Side-chain replacements in a minibinder against a WXG100 protein

The target was a WXG100 family type VII secretion target from Williamsia, possibly a single domain of that protein.

Target sequence: MPPEEDLKVTSSDLRHAAQQLSGWETDVSVAASKAETDLQSRSGGWVGDSKKALEKAIGELREHKGSVTSRLTRESKNINNAADRYAKTEKKNAEKIATADHGNKPKLNMDH

Starting binder: MVSEDEVKSPEDLEEAYKELKKDIKSFKKKFPSAKDEYESLSSLLDAYGKLAKSKNPKLVELAILAFIQLIKILKALAEANK

Computed backbone of the complex, before any changes:
Amino acid sequence: MPPEEDLKVTSSDLRHAAQQLSGWETDVSVAASKAETDLQSRSGGWVGDSKKALEKAIGELREHKGSVTSRLTRESKNINNAADRYAKTEKKNAEKIATADHGNKPKLNMDH
Amino acid sequence: MVSEDEVKSPEDLEEAYKELKKDIKSFKKKFPSAKDEYESLSSLLDAYGKLAKSKNPKLVELAILAFIQLIKILKALAEANK
């Protein structure tokens, strides 16, 4: 068992974090898609440099939304994978403690 | 109006959020024909504001980039309404 107990994270903590990331991904996707739609509908009635600037900004919003949602999805998957690894370690630690409770002591071979 | 160059750290995000909310509210009153656009941008700012409060530095980095993009959009929309 590592001595860094003040940094301990459980598999349950990681799964809650992954769930939060998925919720944020949905919030961003919905809000960004609505904003894009509203801005796009408006741009059709404008002309000149103002229309060009707005269309560029809409394109950048679309690209950034894609980058953010893709990253949130990837981070959520990575955190769930880490939770799986922590669950395996938690299980191994429990088995190691149960084995130690069978009274199997190290020899008191204190050589010294 | 908040400048893109003023948003570089997590401390900047809290102030930028407040200023952007004020700017959007002001623009919505000034340009009532664009009310829906400004309301949608306000909602998007709130969604990205949740990321800004994360303890995960990669998510805070994404929030910084998102706030920069929102500033660009607000500038473009303000120019288009003139």

All structures and binding outcomes here are computed predictions, with no experimental measurements behind them.

1. The first mutant carried S26→E/I73→L in the binder. S26, in helix 1, had no stable contact with the target, while I73, in helix 3, rested against target A57 and L61. With these replacements, predicted affinity held about level, and the starting binder remained the reference. E26 stayed out of the interface. L73 additionally reached target L39, but binder S40 lost its hydrogen bond to target K34. Leucine appeared to be an acceptable substitute on this hydrophobic patch.

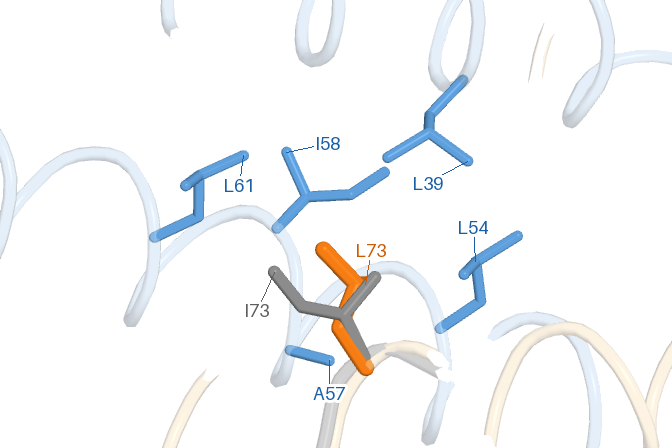
Binder I73→L near target L39, A57 and L61, with the old side chain gray, the new one orange and target residues blue. These views use one predicted model apiece and draw its polar contacts as dashes; the text counts only contacts that most of the models share.

2. Next came K50→R/I73→F. Binder K50, in helix 2, lay along target W24 and formed a salt bridge with D27, while I73 met target A57 and L61. The predicted change in binding was a large decrease, and the mutant was dropped. No reliable complex could be modelled. Arginine preserves the positive charge, so crowding by the phenylalanine ring was a plausible cause, although either replacement could have been responsible.

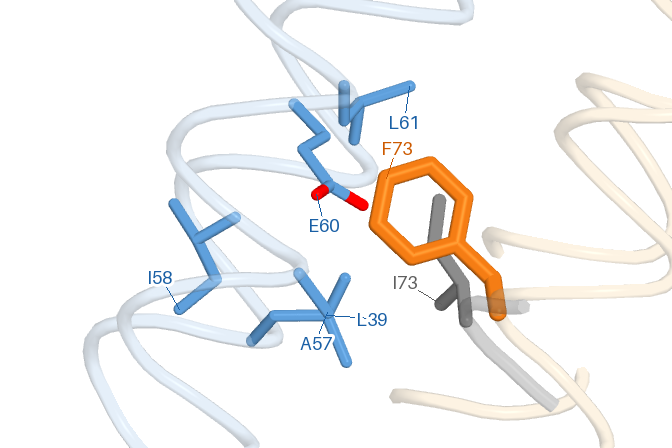
Binder I73→F near target L39, A57 and L61.

3. In Y48→K/L59→Q, binder Y48 of helix 2 had touched target V28 and V68, and L59 of helix 3 had touched target W24 and L72. This mutant was predicted to stick far worse than the reference and was discarded. Its placement on the target was uncertain. Both replacements offered polar groups to hydrophobic partners, which probably made poor compensation for the water they would have to shed.

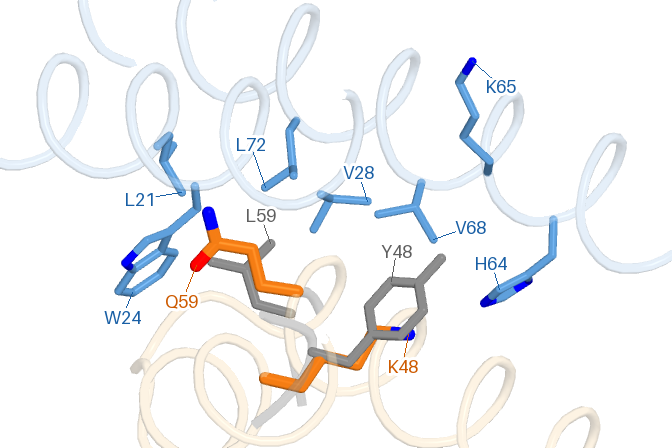
Binder Y48→K/L59→Q, laid onto the reference pose, near target W24, V28, V68 and L72.

4. L44→V/Q69→A shortened a side chain on each of helices 2 and 3. Binder L44 had reached target A31, A32 and L61, and Q69 had hydrogen-bonded to target E60. Predicted affinity was sharply down, so the reference stood. V44 retained only target A31, and A69 touched E60 without bonding to it. Binder S40 and A66 also lost their hydrogen bonds to target K34 and H64. The shorter side chains probably left the middle of the interface underfilled.

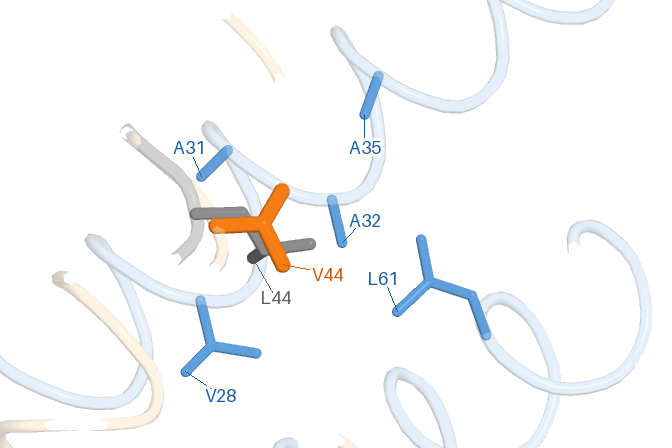
Binder L44→V near target A31, A32 and L61.

5. D36→H/E37→W altered neighbors in helix 2. Binder D36 only grazed target D38, whereas E37 lay against target D38, L39 and R42 and formed a salt bridge with the arginine. Bearing these replacements, the binder was predicted to bind far less strongly, and neither was kept. No dependable binding geometry emerged. Position 37 had been the more engaged, making the bulky tryptophan the likelier cause.

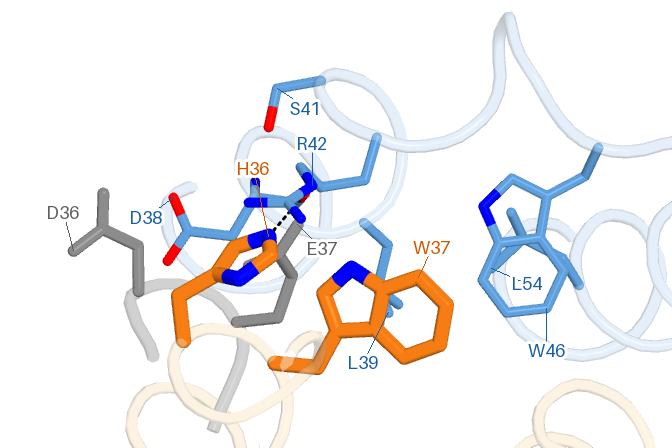
Binder D36→H/E37→W near target D38, L39, R42 and W46.

6. L59→G/Q69→L changed binder residues that had contacted target W24 and L72 (L59) and hydrogen-bonded to target E60 (Q69). As a result, predicted affinity decreased, and the reference was retained. G59 made no lasting contact. L69 spread across target E60, L61 and H64, but its position's hydrogen bond was gone, as was the one from the binder A66 backbone to H64. Glycine probably left a hydrophobic patch uncovered and may also have loosened helix 3.

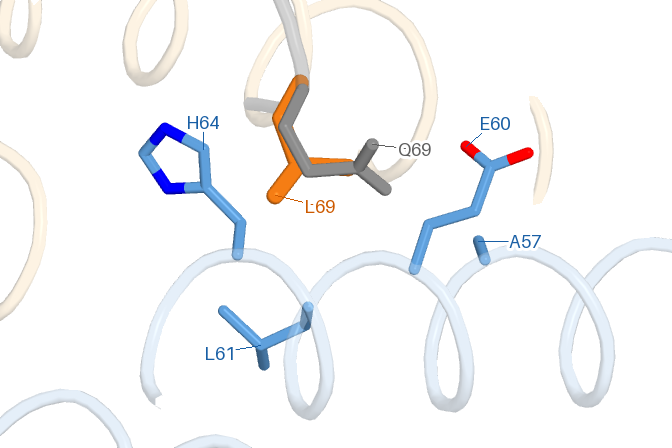
Binder Q69→L near target E60, L61 and H64.

7. E37→Y/L65→F introduced aromatic rings where binder E37 had paired with target R42 and where L65, in helix 3, had leaned on target H64. The computed change in binding was a steep decrease, and the pair was rejected. The model settled on no trustworthy complex. A ring at 37 had again accompanied a large predicted loss, though F65 might have contributed.

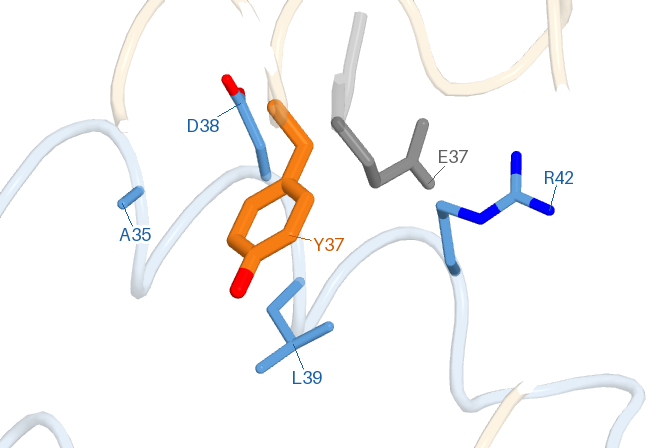
Binder E37→Y near target D38, L39 and R42.

8. In A34→V/A47→Y, binder A34 sat in the loop before helix 2 and just brushed target R42. A47, within that helix, fitted against target D27 and V28. The binder bearing this pair was expected to hold the target far more weakly than the reference, and was set aside. It could not be positioned with confidence. Alanine often marks where helices approach closely, so tyrosine may have had no room at 47.

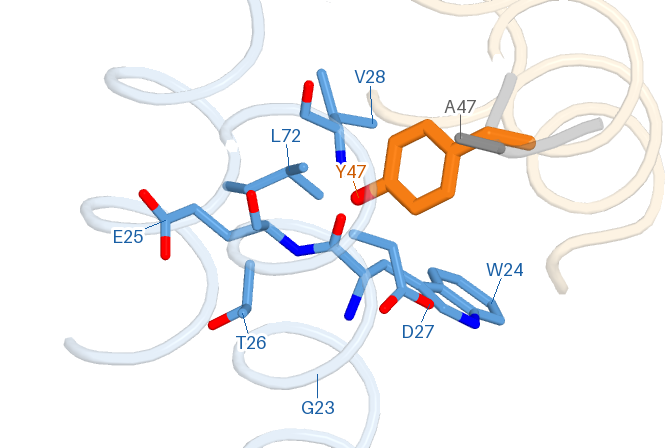
Binder A47→Y, laid onto the reference pose, near target W24, D27 and V28.

9. S33→D/L59→V involved a binder loop residue whose backbone hydrogen-bonded to target R42, and the leucine beside target W24 and L72. Predicted affinity was up, and this mutant became the reference. D33 kept the backbone bond, while V59 kept the leucine's partners and added target L21. Nearby, binder L51 reached target L72, and binder K58 left the like-charged target R71 for a salt bridge with E75. Binder E61 paired with R71, although binder Y48 lost target V68 and S40 lost its bond to K34. Valine, compact but still hydrophobic, may have let this end settle more favorably; its effect was not separated from that of D33.

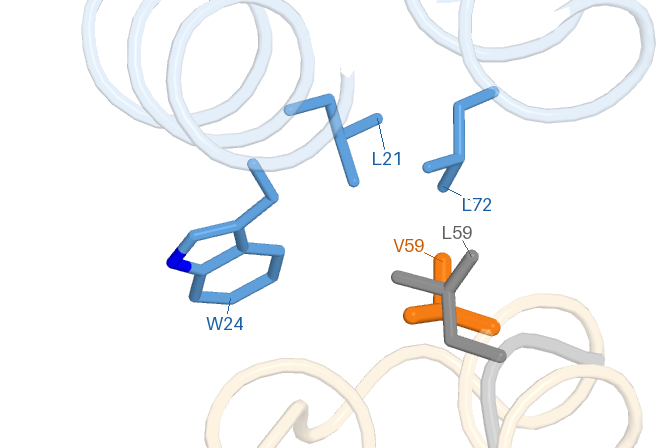
Binder L59→V near target L21, W24 and L72.

10. I73→V/A76→G trimmed helix 3. In the new reference, binder I73 touched target L61, and A76 skimmed target A53 and A57. With these replacements, the binder was predicted to bind less strongly, so they were not adopted. V73 touched target E60 and L61, G76 remained marginal, and binder E61 lost its salt bridge to target R71. Some contacts appeared, including a bond from the binder A80 backbone to target S50. Reduced hydrophobic bulk or glycine's low helix propensity could have outweighed them.

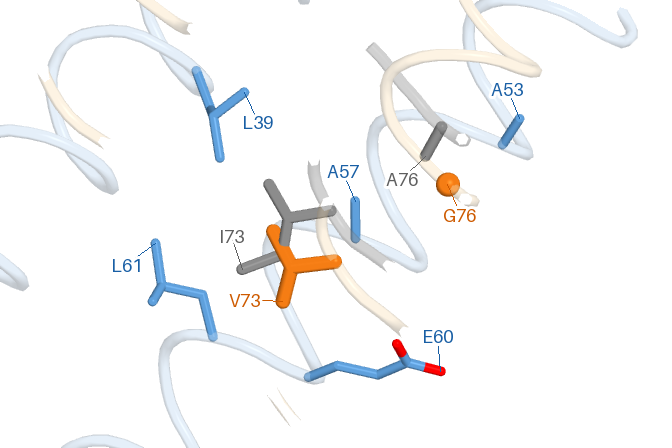
Binder I73→V/A76→G near target A53, A57, E60 and L61.

11. In L44→S/A80→W, binder L44 had covered target A31 and A32, and A80, near the end of helix 3, had met target L54. As a result of this pair, predicted affinity fell steeply, and the reference was unchanged. No credible arrangement of the complex was found. Serine, like valine earlier, may have been too short at 44, while tryptophan may have been too large at 80.

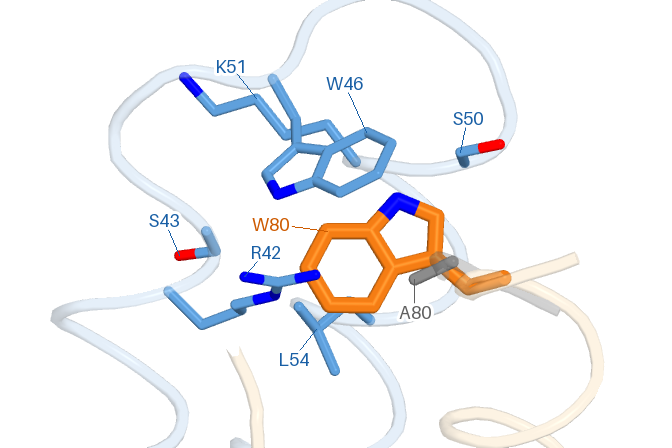
Binder A80→W, laid onto the reference pose, near target W46, S50 and L54.

12. S43→I/Q69→Y enlarged binder S43, which lay in helix 2 at the fringe of target A31, and Q69, which now rested on target H64. The predicted effect on binding was a large decrease, and the mutant was abandoned. The model gave no secure placement, so contacts could not explain the result. Either larger side chain might have held the helices apart.

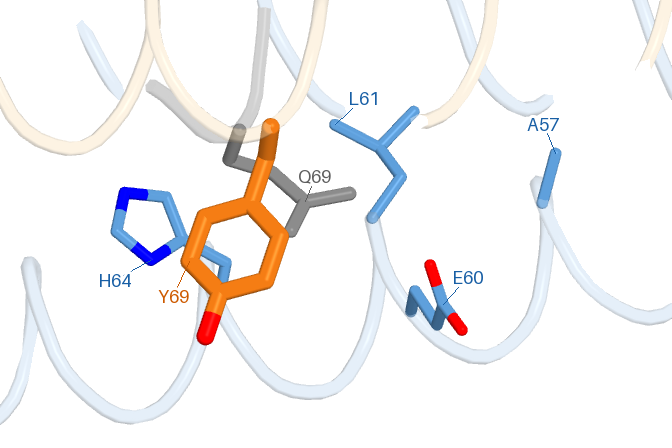
Binder Q69→Y near target E60, L61 and H64.

13. L65→E/I73→L changed binder L65, now only lightly touching target H64 and R71, and I73, which lay against target L61. This mutant was predicted to stick better than the reference and took its place. E65 formed a salt bridge with target R71, while binder E61 lost its own. L73 spanned target L39, A57 and L61. Because I73→L had shown no clear benefit in mutant 1, an acid well placed beside the arginine was the likelier source of the gain, though the backgrounds differed.

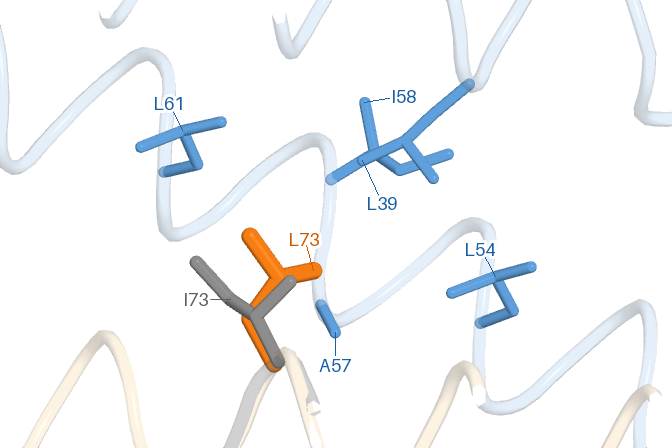
Binder I73→L near target L39, A57 and L61.

14. In Q69→V/A80→L, binder Q69 had contacted target E60 and H64, and A80 had contacted target W46 and L54. Computed affinity was essentially flat, and the reference stayed. V69 met target L61 and H64, and L80 met W46 and S50. Binder E65 gained a hydrogen bond to target H64, but E37 lost its salt bridge to target R42, and binder L73 and L77 lost target L39 and W46, respectively. Gains and losses seemed to cancel.

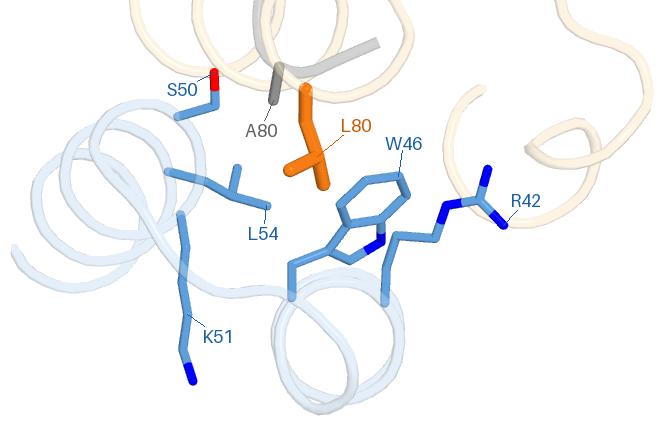
Binder A80→L near target W46, S50 and L54.

15. N56→H/E65→R changed binder N56, which hydrogen-bonded to target E75 from the loop before helix 3, and E65, the partner of target R71. Bearing this pair, the binder was predicted to bind more weakly and was not carried forward. H56 touched target I79 instead, R65 scarcely reached H64, and binder K58 lost its salt bridge to target E75. Disruption of this polar network, with a positive charge now near R71, plausibly explained the decline.

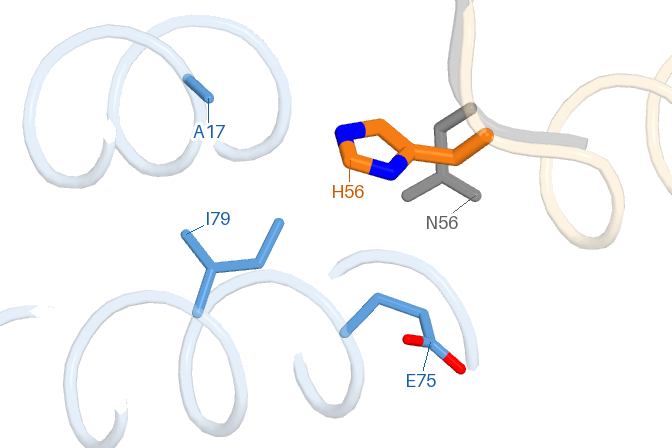
Binder N56→H near target E75 and I79.

16. L62→V/Q69→N shortened helix 3 side chains that had rested on target R71 and L72 (L62) and on target E60 and H64 (Q69). With this pair, predicted affinity held roughly steady, leaving the reference in place. V62 kept its partners and added target V68, N69 retained only H64, and binder V59 lost target W24. Both positions appeared to tolerate modest shortening.

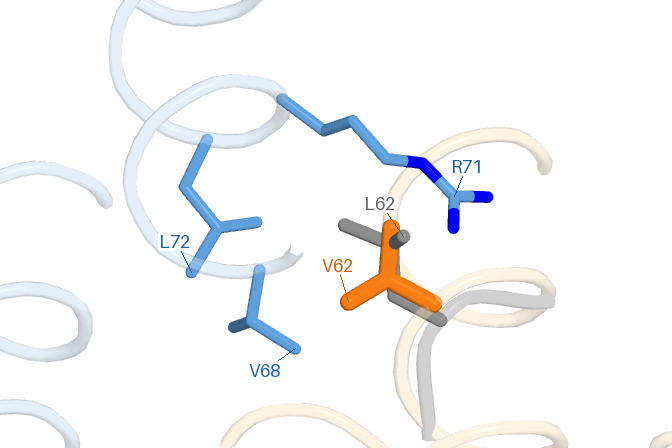
Binder L62→V near target V68, R71 and L72.

17. In L51→K/A80→S, binder L51 of helix 2 had bridged target W24 and L72, while A80 had touched target W46 and L54. The modelled change in binding was a large decrease, and neither replacement was retained. K51 kept only W24, and S80 only W46. Binder K50 and S54 lost target W24, and V59 lost target L72. The lysine's charge probably unsettled this hydrophobic cluster, despite new polar contacts to target H64 and R71, but serine could have shared the blame.

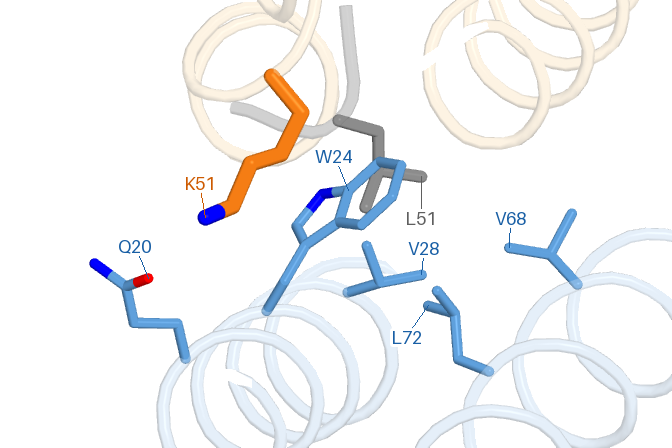
Binder L51→K near target W24, V28 and L72.

18. E37→Y/S54→W replaced the binder glutamate paired with target R42 and a loop serine beside target W24. The resulting binder was predicted to stick far worse than the reference and was dropped. Y37 gave up the salt bridge but added target W46, and W54 spread over target A17, Q20, L21 and W24. Meanwhile, binder V59 lost target W24 and L73 lost target L61. The rings may have gained their contacts at the expense of the existing fit.

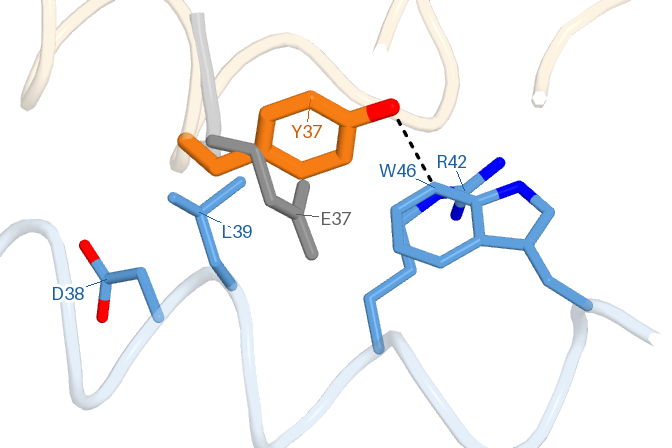
Binder E37→Y near target D38, L39, R42 and W46.

19. E37→L/K58→Y changed binder residues that had formed salt bridges with target R42 and E75, respectively. Predicted affinity was about level, and the reference was kept. L37 still lay against target D38, L39 and R42. Y58 hydrogen-bonded to target R71 and touched E75, while binder L73 lost target L61. Unless Y58 masked a loss, the charge at 37 was dispensable, suggesting that ring size or shape had mattered more in the aromatic mutants.

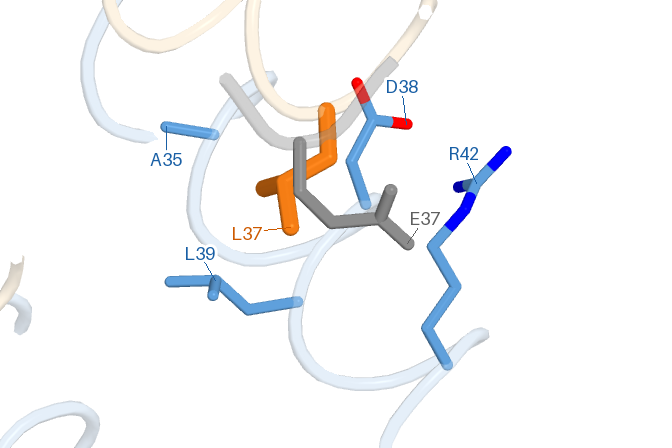
Binder E37→L near target D38, L39 and R42.

The best design was mutant 13, which carried S33→D/L59→V/L65→E/I73→L. It was predicted to bind far better than the starting binder, with a confidently modelled interface.

Final binder: MVSEDEVKSPEDLEEAYKELKKDIKSFKKKFPDAKDEYESLSSLLDAYGKLAKSKNPKVVELAIEAFIQLIKLLKALAEANK

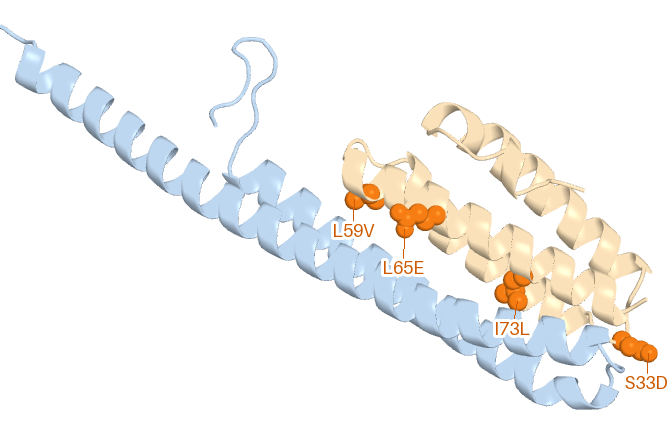
The final complex, with the target pale blue, the binder pale orange and side chains that differ from the start shown as orange spheres.

Overall, the predictions favored aliphatic side chains on binder helices 2 and 3, matched in size to the target's hydrophobic surface. Binder L51 and V59 covered target W24 and L72, with L62 alongside. L44 covered target A31 and A32, and A47 and Y48 met target V28. L73, L77 and A80 occupied the patch formed by target L39, W46, L54, A57 and L61.

Around that core, the predictions favored complementary polar groups: binder E65 for target R71, N56 and K58 for target E75, K50 for target D27, and E37 and the backbone of residue 33 for target R42. There was some latitude, since mutants with L37, Y58, V62, V69, N69 or L80 were predicted to bind about as well as their reference.

The predictions disfavored mutants with aromatic rings at binder positions 37, 47, 54, 65, 69, 73 or 80, shorter side chains at 44, polar residues at 51 or 59, lysine at 48, glycine at 59 or 76, or arginine at 65. Because replacements always came in pairs, each of these cautions remained an inference.